An asparagine at the end of a helix, with acidic residues on either side, marks this site on a bacterial DUF5659 domain-containing protein. The binder is an antibody Fv. The structures and binding effects that follow are model predictions, not experimental findings.

Target: MNSSDNVQRNYETTDLTLASFLRCRDLQIADIKRQNGRTVFVFGDSPQLRQAVIDYANDAEVCVRSFCATMRDLKAITR

Starting binder: VH: QVQLQQSGPELVRPGASVKISCKASGYTFTVKLMNWVKQRPGQGLEWIGWIYPLDGYIKYNEKFKGKATLTVDKSSSTAFMQLSSLTSEDSAVYFCATSRFRGLAYWGQGTTVTVSS VL: DIVMTQAAFSNPVTLGTSASISCRSSKSLNSSNGNTSLYWYLQRPGQSPQLLIYRVSNRFSGVPDRFSGSGSGTDFALRISRVEAEDVGVYYCGQALDNVLTFGTGTKLELK

Predicted complex (target, then binder):
């Protein structure tokens, strides 16, 4: 029943480091919005996204060079 | 320095509810899971669940669904656990803990809950 | 759920000798990324638990080098060389596979 309600939903965050981690887990940014001078990174909500968010919150490892490069790229977009 | 300061001991009656708190400092509260752990007198550790303060997402140990309710107040960097329909089995020390390297590296001092008639 | 099994008591040890505490999981704790989410905690009398070892064999900050962890898959051990009086307490193994935590029942370290 809940699985049959697989309507695409969005996960939004203004947290640059979280967004960078999600990108390092190959989760694609679906949209980038500006709200009240803040950049909002939009991802498609999915079980994989939820797992990655929780991994981030539980001190998951990431390839440092890739993470830093990703964060630099995303930060350039938020200017 | 990471610190988790818990609220003081609680003496409560069966059937009542209690809410205990865990105030975090020394790190960014919203970006780490907050875990809760139960220890009955003379017994081992039981994981209750965690809450992700950033978005309020919660994972419970199935044993504690319906017993424990986890919440946060981001503005005060404080996590809460409410225990409902208290029985003598709920008499325990309750710890909050947060992780490093996925292990529970930082622990509160514990809050003793005593359920007595 | 993953069950973590420990004996309730270690073999009693003399100060300055070594002790070994075993932990077994009901399922392999190996993960696809090569990290094994197996942890050791010490709870001294009247205190909160403290993390000793993370990911099988890594000492957490401030933990003396006489503590070492080993193992893989389902079988793990904590070794304490040169046991000191402050090492008395209950040792818990714990797992955190898939961000769900289970603790062993604890092993009490006793001195002769």
């Amino acid at each position: 029943m809940n699985s049959s309600d697989n309507v695409q939903r969005n996960y939004e965050t203004t947290d640059l480091t979280l967004a960078s981690f999600l990108r390092c887990r190959d989760l694609q940014i679906a949209d980038i919005k500006r709200q009240n001078g803040r950049t909002v990174f939009v991802f498609g909500d999915s079980p994989q996204l939820r797992q990655a968010v929780i991994d981030y919150a539980n001190d998951a490892e990431v390839c440092v060079r890739s993470f830093c490069a990703t964060m630099r790229d995303l930060k350039a977009i938020t200017r | 320095q990471v610190q988790l300061q818990q609220s003081g001991p609680e003496l409560v009656r069966p059937g009542a509810s209690v809410k205990i708190s865990c105030k975090a400092s020394g790190y960014t509260f919203t970006v780490k899971l907050m875990n809760w752990v139960k220890q009955r007198p003379g017994q081992g550790l039981e994981w209750i669940g965690w809450i992700y303060p950033l978005d309020g997402y919660i994972k419970y140990n199935e044993k504690f669904k319906g017993k424990a309710t986890l919440t946060v107040d981001k503005s005060s960097s404080t996590a809460f656990m409410q225990l409902s329909s208290l029985t003598s089995e709920d008499s325990a020390v309750y710890f909050c803990a947060t992780s490093r390297f996925r292990g529970l590296a930082y622990w509160g001092q514990g809050t003793t809950v005593t359920v007595s008639s | 759920d993953i069950v973590m099994t420990q004996a309730a008591f270690s073999n009693p040890v003399t100060l300055g000798t070594s002790a070994s505490i075993s932990c077994r999981s009901s399922k392999s704790l190996n993960s696809s990324n090569g990290n094994t989410s197996l942890y050791w905690y010490l709870q001294r009398p009247g205190q909160s638990p403290q993390l000793l070892i993370y990911r099988v064999s890594n000492r957490f900050s401030g933990v003396p080098d006489r503590f070492s962890g080993s193992g893989s898959g389902t079988d793990f051990a904590l070794r304490i060389s040169r046991v000191e009086a402050e090492d008395v307490g209950v040792y818990y193994c714990g797992q955190a596979l898939d961000n769900v935590l289970t603790f062993g029942t604890g092993t009490k370290l006793e001195l002769k």

Numbering runs sequentially along each chain. Binder residues are marked VH or VL, and all others are the target's. The asparagine is Asn58, on a helix running from Arg50; Asp59 to Glu61 form the loop beyond, and Tyr11 lies on a nearby strand. Each trial edits the parent, the best design so far.

## Trial 1: Two phenylalanines

VH Leu33, in CDR-H1, packs against Ile54, Ala57 and Asn58, while VH Tyr57, in CDR-H2, rests on Arg50 and Ile54. What do VH Leu33→Phe and Tyr57→Phe do to predicted affinity?

They reduce it sharply, leaving no reliable pose. A ring at VH 33 may crowd the helix, though the lost hydroxyl could also matter.

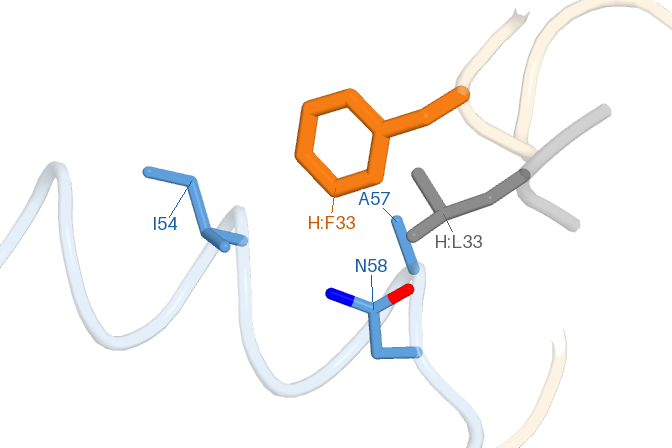
VH Leu33→Phe beside Ile54, Ala57 and Asn58, with the old side chain gray, the new one orange and target residues blue. The close-ups each come from a single predicted structure, whose polar contacts are dashed; some don't hold up in repeat predictions, and the text doesn't count them.

## Trial 2: An acid and a ring

The edits are VH Leu33→Asp, at the same helix contact, and VH Leu54→Phe, where the leucine grazes Tyr11 and Leu18. True or false: they cost the binder some predicted binding.

True, a great deal, and the complex becomes uncertain. Burying a charge against Ile54 and Ala57 is probably costly, but the phenylalanine may share the blame.

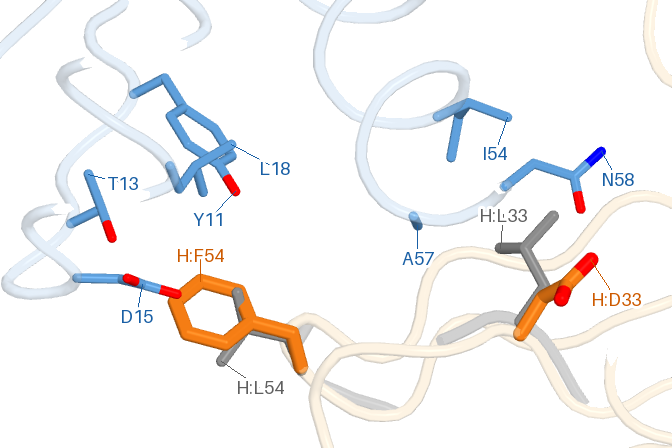
VH Leu33→Asp and Leu54→Phe, laid onto the parent's pose, near Tyr11, Leu18, Ile54, Ala57 and Asn58.

## Trial 3: The light chain

VL Arg55, in CDR-L2, forms a salt bridge with Glu61. VL Asn99, in CDR-L3, touches Ile54 and hydrogen-bonds to Asp55 and Asn58. True or false: with VL Arg55→Thr and Asn99→Gly, predicted binding falls below the parent's.

True, it falls. Neither replacement keeps a steady contact, presumably because both are too short to reach the old polar partners.

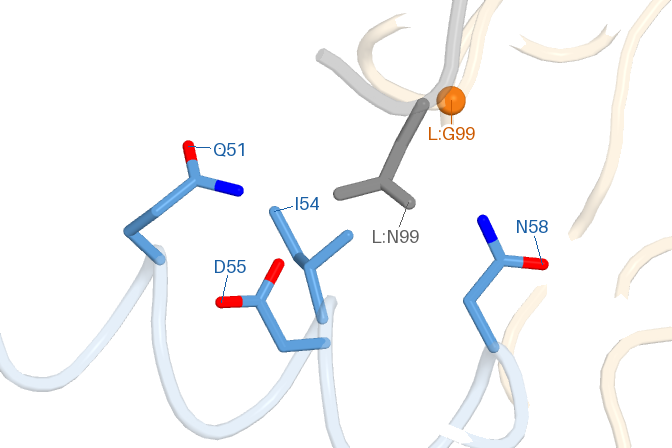
VL Asn99→Gly with Gln51, Ile54, Asp55 and Asn58.

## Trial 4: Along CDR-H1

VH Val31 brushes Asp15 and Ala57, close to where VH Leu33 meets the helix. Would you expect VH Val31→Arg and Leu33→Gly to loosen the modelled hold?

They do, severely, and no dependable pose emerges. Glycine plausibly leaves a gap against the helix, though the arginine's effect cannot be separated.

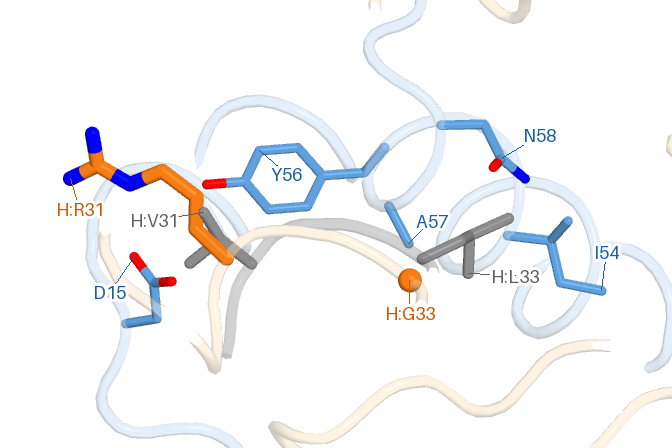
VH Leu33→Gly and Val31→Arg with Asp15, Ile54, Ala57 and Asn58.

## Trial 5: Two histidines

In CDR-H2, VH Tyr52 lies against Val53, Ile54 and Ala57, and VH Asp55 forms a salt bridge with Arg50. Do VH Tyr52→His and Asp55→His improve predicted binding?

Yes, and this becomes the parent. VH His52 keeps Val53 and Ala57, while VH His55 packs against Val53 and Tyr11 and hydrogen-bonds to the latter. VH Lys32 also gains a salt bridge to Asp59. A ring that both packs and hydrogen-bonds may be worth more than the old charge pair, although the edits share the credit.

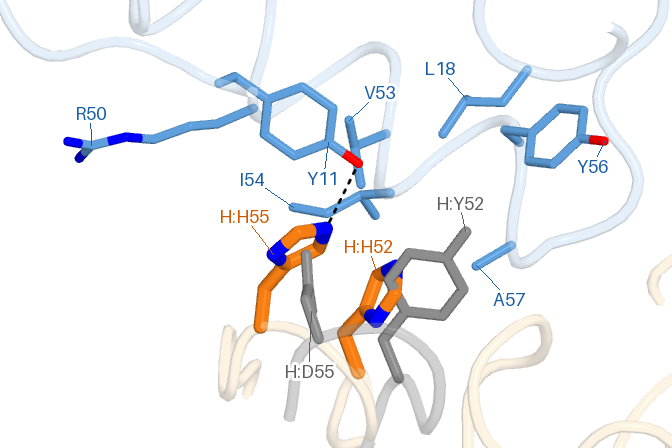
VH Tyr52→His and Asp55→His with Tyr11, Arg50, Val53, Ile54 and Ala57.

## Trial 6: Branched side chains

VH Lys32 now pairs with Asp59, and VH His52 covers Val53 and Ala57. What do VH Lys32→Ile and His52→Val do to computed affinity?

They reduce it. The isoleucine only skims Ala57, the valine no longer reaches Val53, and other hydrogen bonds to Asp59 and Glu61 disappear. A weaker grip on the acidic loop is a likely contributor.

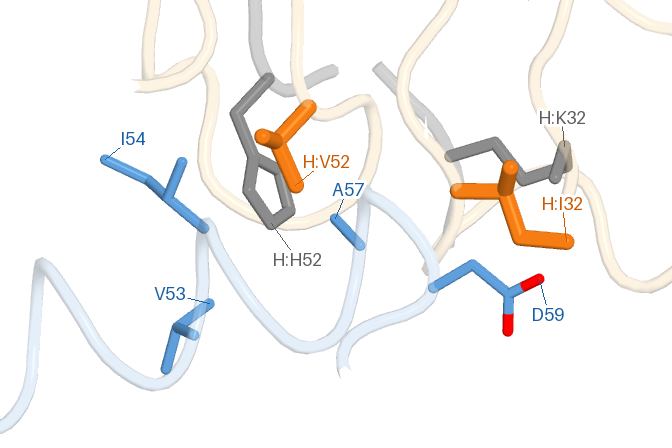
VH His52→Val and Lys32→Ile with Val53, Ile54, Ala57 and Asp59.

## Trial 7: Both ends of the site

VH Tyr57 spans Arg50, Val53 and Ile54, while VL Asn33, in CDR-L1, hydrogen-bonds to Glu61. True or false: VH Tyr57→His and VL Asn33→Ser cost predicted binding.

True, and heavily; the binder has no trustworthy placement. Histidine may cover the helix too poorly, and serine may fall short of Glu61.

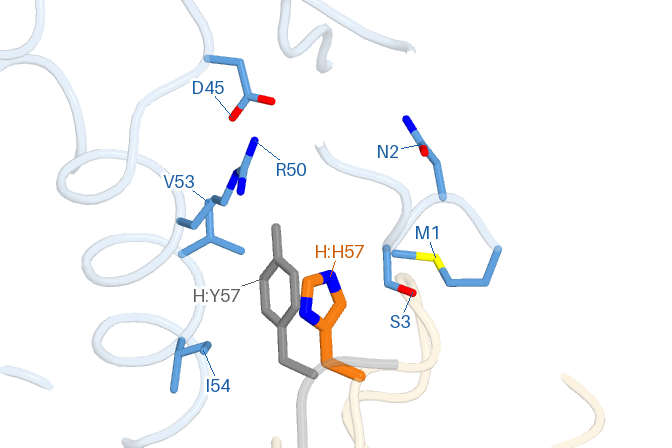
VH Tyr57→His with Arg50, Val53 and Ile54.

## Trial 8: Around Ala57

VH Leu33 packs against Ala57 and Asn58 and shares a backbone hydrogen bond with Ala57, which VH His52 also touches, along with Val53. True or false: with VH Leu33→Tyr and His52→Asn, the binder is predicted to bind less well than the parent.

True, far less well, with no convincing pose. Tyrosine may be too bulky for this close approach, and asparagine gives up a ring's packing surface.

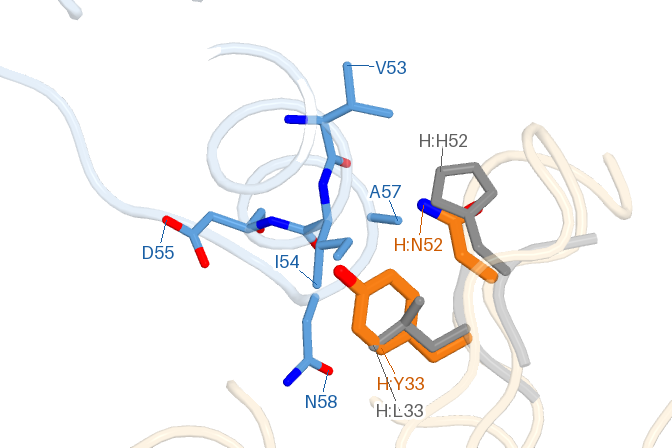
VH Leu33→Tyr and His52→Asn, laid onto the parent's pose, with Val53, Ile54, Ala57 and Asn58.

## Trial 9: Tyrosine with arginine

This time VH Leu33→Tyr, facing Ala57 and Asn58, comes with VL Asn33→Arg, which replaces a hydrogen-bond partner of Glu61. Would you expect the modelled hold to loosen?

It loosens greatly, and the pose is again unresolved. Arginine ought to suit a glutamate, so suspicion falls on the tyrosine shared with trial 8, without proving the case.

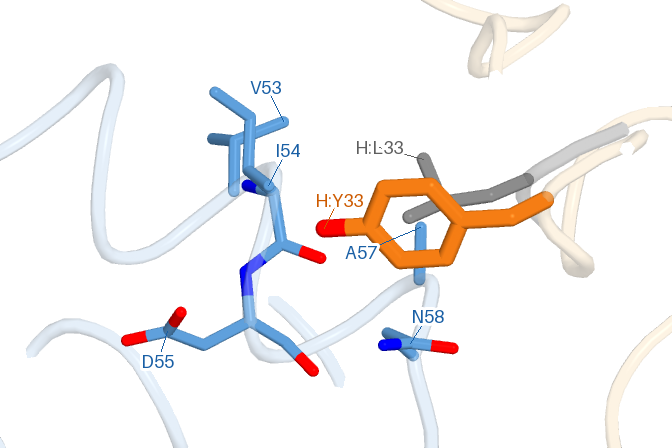
VH Leu33→Tyr, laid onto the parent's pose, with Ile54, Ala57 and Asn58.

## Trial 10: Tryptophan and tyrosine

VH Tyr57 sits on Arg50, Val53 and Ile54. VH Arg102, in CDR-H3, contacts Asp59, partly through a backbone hydrogen bond. Do VH Tyr57→Trp and Arg102→Tyr improve predicted binding?

Yes, and both carry forward. The tryptophan keeps the helix contacts and adds Tyr11. The tyrosine hydrogen-bonds to Asp55 and packs against it and Asn58, while VH Arg100 gains a salt bridge to Asp59. Broader coverage at both ends of the helix probably helps.

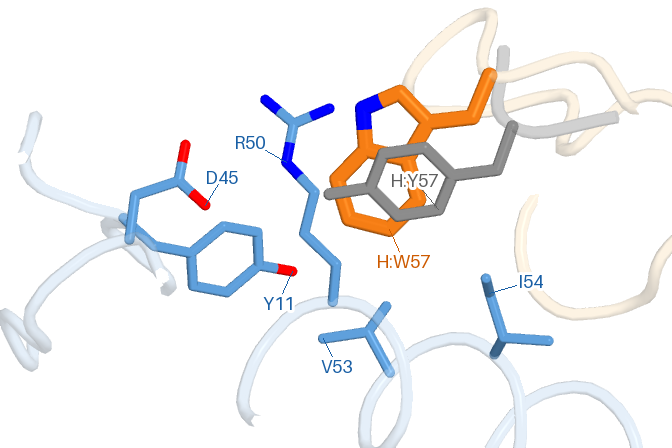
VH Tyr57→Trp with Tyr11, Arg50, Val53 and Ile54.

## Trial 11: Phenylalanine and lysine

VH Trp57 reaches from Tyr11 to the helix, and VH Tyr102 engages Asp55 and Asn58. What do VH Trp57→Phe and Tyr102→Lys do to predicted affinity?

They cut it drastically, and no clear pose survives. Phenylalanine offers less surface, and a flexible lysine may pack poorly despite the nearby acids.

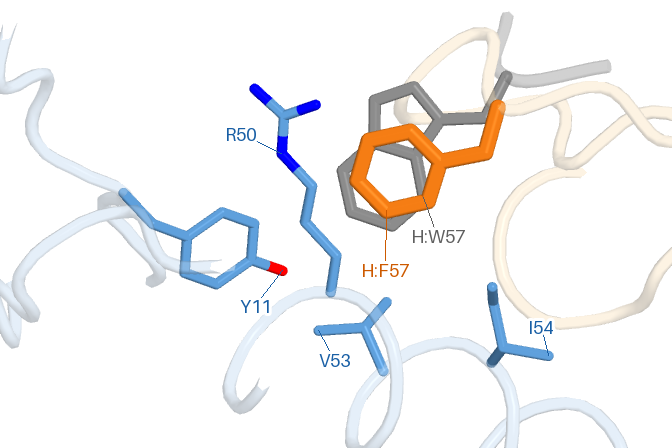
VH Trp57→Phe with Tyr11, Arg50, Val53 and Ile54.

## Trial 12: Aromatics in two loops

VH Val31 only grazes Ala57, whereas VH Trp57 touches Tyr11, Arg50, Val53 and Ile54. True or false: VH Val31→Phe and Trp57→Tyr cost some computed binding.

True, binding drops. The phenylalanine stays peripheral, and the tyrosine keeps Arg50 and Val53 but loses Tyr11 and Ile54. That suggests the larger ring matters.

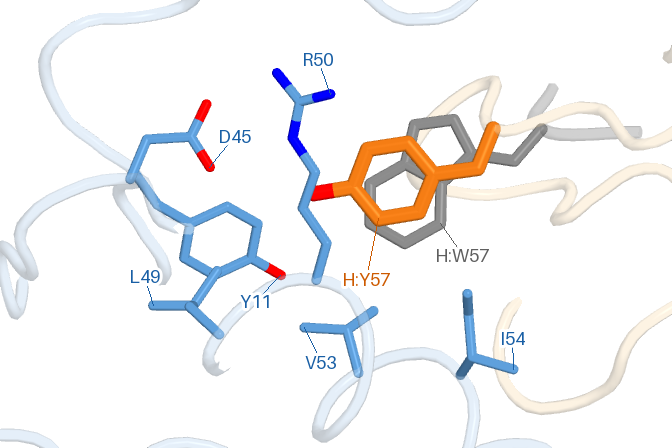
VH Trp57→Tyr with Tyr11, Arg50, Val53 and Ile54.

## Trial 13: An amide and a hydroxyl

VH Leu33 now rests on Ala57. VH Phe101 packs against Asp59 and shares a backbone hydrogen bond with Asn58. True or false: with VH Leu33→Gln and Phe101→Tyr, predicted binding no longer matches the parent's.

True, it is far weaker. The tyrosine preserves the old contacts, and the glutamine even hydrogen-bonds to Asn58. But the packing on Ala57 goes, as does the salt bridge from VH Lys32 to Asp59. Losing leucine's nonpolar fit may matter, though the contacts hardly explain so large a fall.

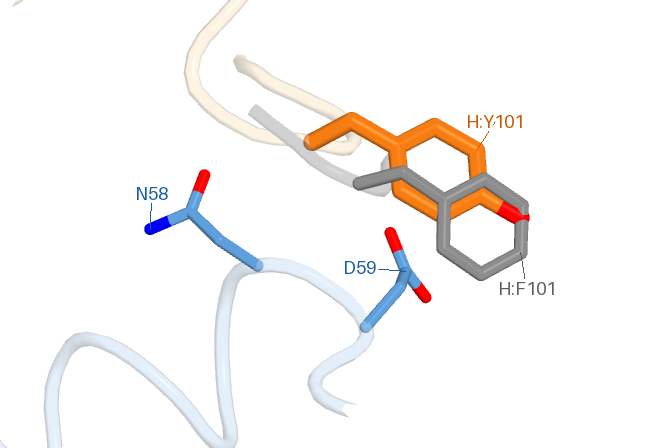
VH Phe101→Tyr with Asn58 and Asp59.

## Trial 14: The base of CDR-H3

VH Ser99 hydrogen-bonds to Asn58. Would you expect VH Ser99→Ile, on its own, to loosen the modelled hold?

It tightens it, giving a new parent. Isoleucine packs against Asn58, and VH Leu33 regains both its contact with Asn58 and its backbone bond to Ala57, although VH Lys32 loses Asp59. With only one edit, the credit is clear. Filling the space beside Asn58 apparently outweighs serine's hydrogen bond.

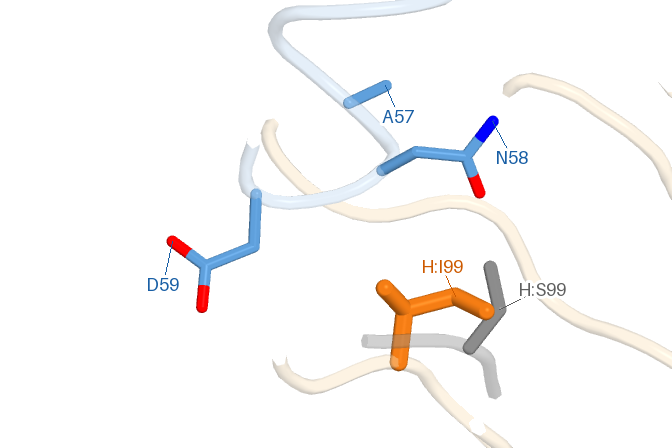
VH Ser99→Ile with Ala57, Asn58 and Asp59.

## Trial 15: Arginine and glutamine

VH Lys32 now just brushes Ala57. VH Tyr102 hydrogen-bonds to Asp55 and the Asn58 backbone, packing against both residues and Ala60. Do VH Lys32→Arg and Tyr102→Gln improve predicted binding?

No, it stays about the same, and the parent stands. The arginine remains marginal, while the glutamine packs against Asn58 and Asp59 and hydrogen-bonds to the Asp59 backbone. VH Arg100 loses its salt bridge, and VL Asn35 gains a bond to Glu61. The exchanges seem to balance.

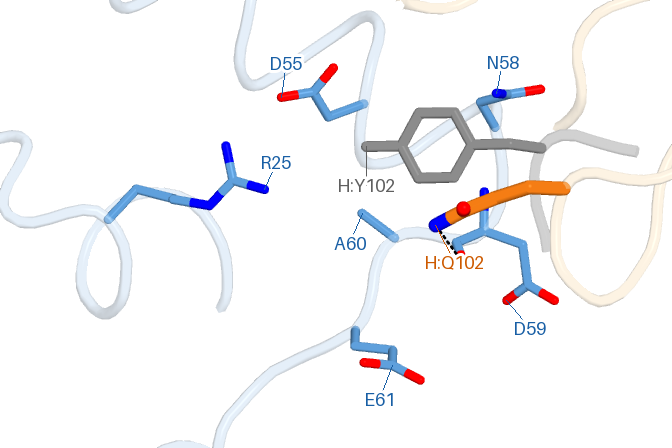
VH Tyr102→Gln with Asp55, Asn58, Asp59 and Ala60.

## Trial 16: Within CDR-H3

VH Ile99 packs against Asn58, and the backbone of VH Phe101 hydrogen-bonds to Asp59. What do VH Ile99→Val and Phe101→His do to predicted affinity?

They raise it, and both are kept. The new residues make the same contacts as the old, so the gain is unexplained. Histidine may simply suit the acidic surroundings better.

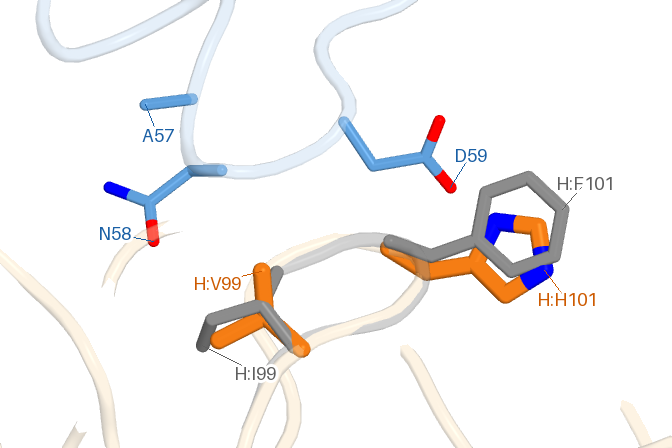
VH Ile99→Val and Phe101→His with Ala57, Asn58 and Asp59.

## What the target wants

The design from trial 16 is the best overall, with a confidently modelled interface and far better predicted binding than the start. It carries VH Tyr52→His, Asp55→His, Tyr57→Trp, Ser99→Val, Phe101→His and Arg102→Tyr, with VL unchanged.

Final binder: VH: QVQLQQSGPELVRPGASVKISCKASGYTFTVKLMNWVKQRPGQGLEWIGWIHPLHGWIKYNEKFKGKATLTVDKSSSTAFMQLSSLTSEDSAVYFCATVRHYGLAYWGQGTTVTVSS VL: DIVMTQAAFSNPVTLGTSASISCRSSKSLNSSNGNTSLYWYLQRPGQSPQLLIYRVSNRFSGVPDRFSGSGSGTDFALRISRVEAEDVGVYYCGQALDNVLTFGTGTKLELK

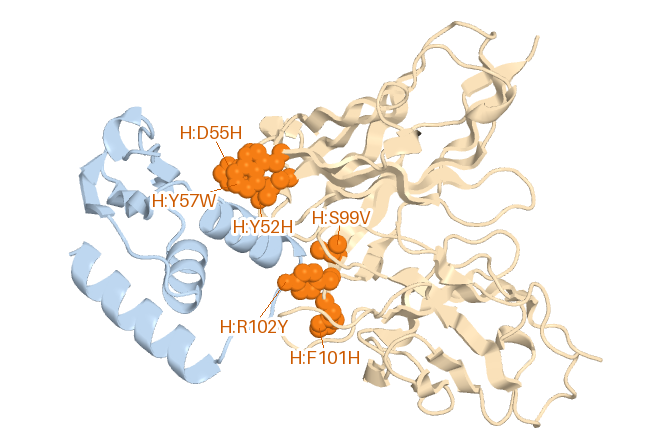
The whole final complex, with the target pale blue, the binder pale orange and side chains that differ from the start as orange spheres.

The predictions favor close, nonpolar packing at the end of the helix: leucine at VH 33 against Ala57 and Asn58, and valine or isoleucine at VH 99 against Asn58. Further along, they favor broad rings, with VH Trp50 on Ile54, VH Trp57 over Arg50, Val53 and Ile54, and VH His55 hydrogen-bonding to Tyr11.

The polar edge calls for matching partners. VH Arg100 and the VH His101 backbone meet Asp59, VL Arg55 meets Glu61, and VL Asn99 now bonds to Gln51. VH 102 appears to suit a neutral side chain that packs and hydrogen-bonds, either tyrosine or perhaps glutamine.

The predictions argue against replacing VH Leu33, shrinking the ring at VH 57, or shortening VL Arg55 and Asn99 together. Those warnings all come from paired edits, but the first is the strongest: every variant without that leucine has far weaker predicted binding.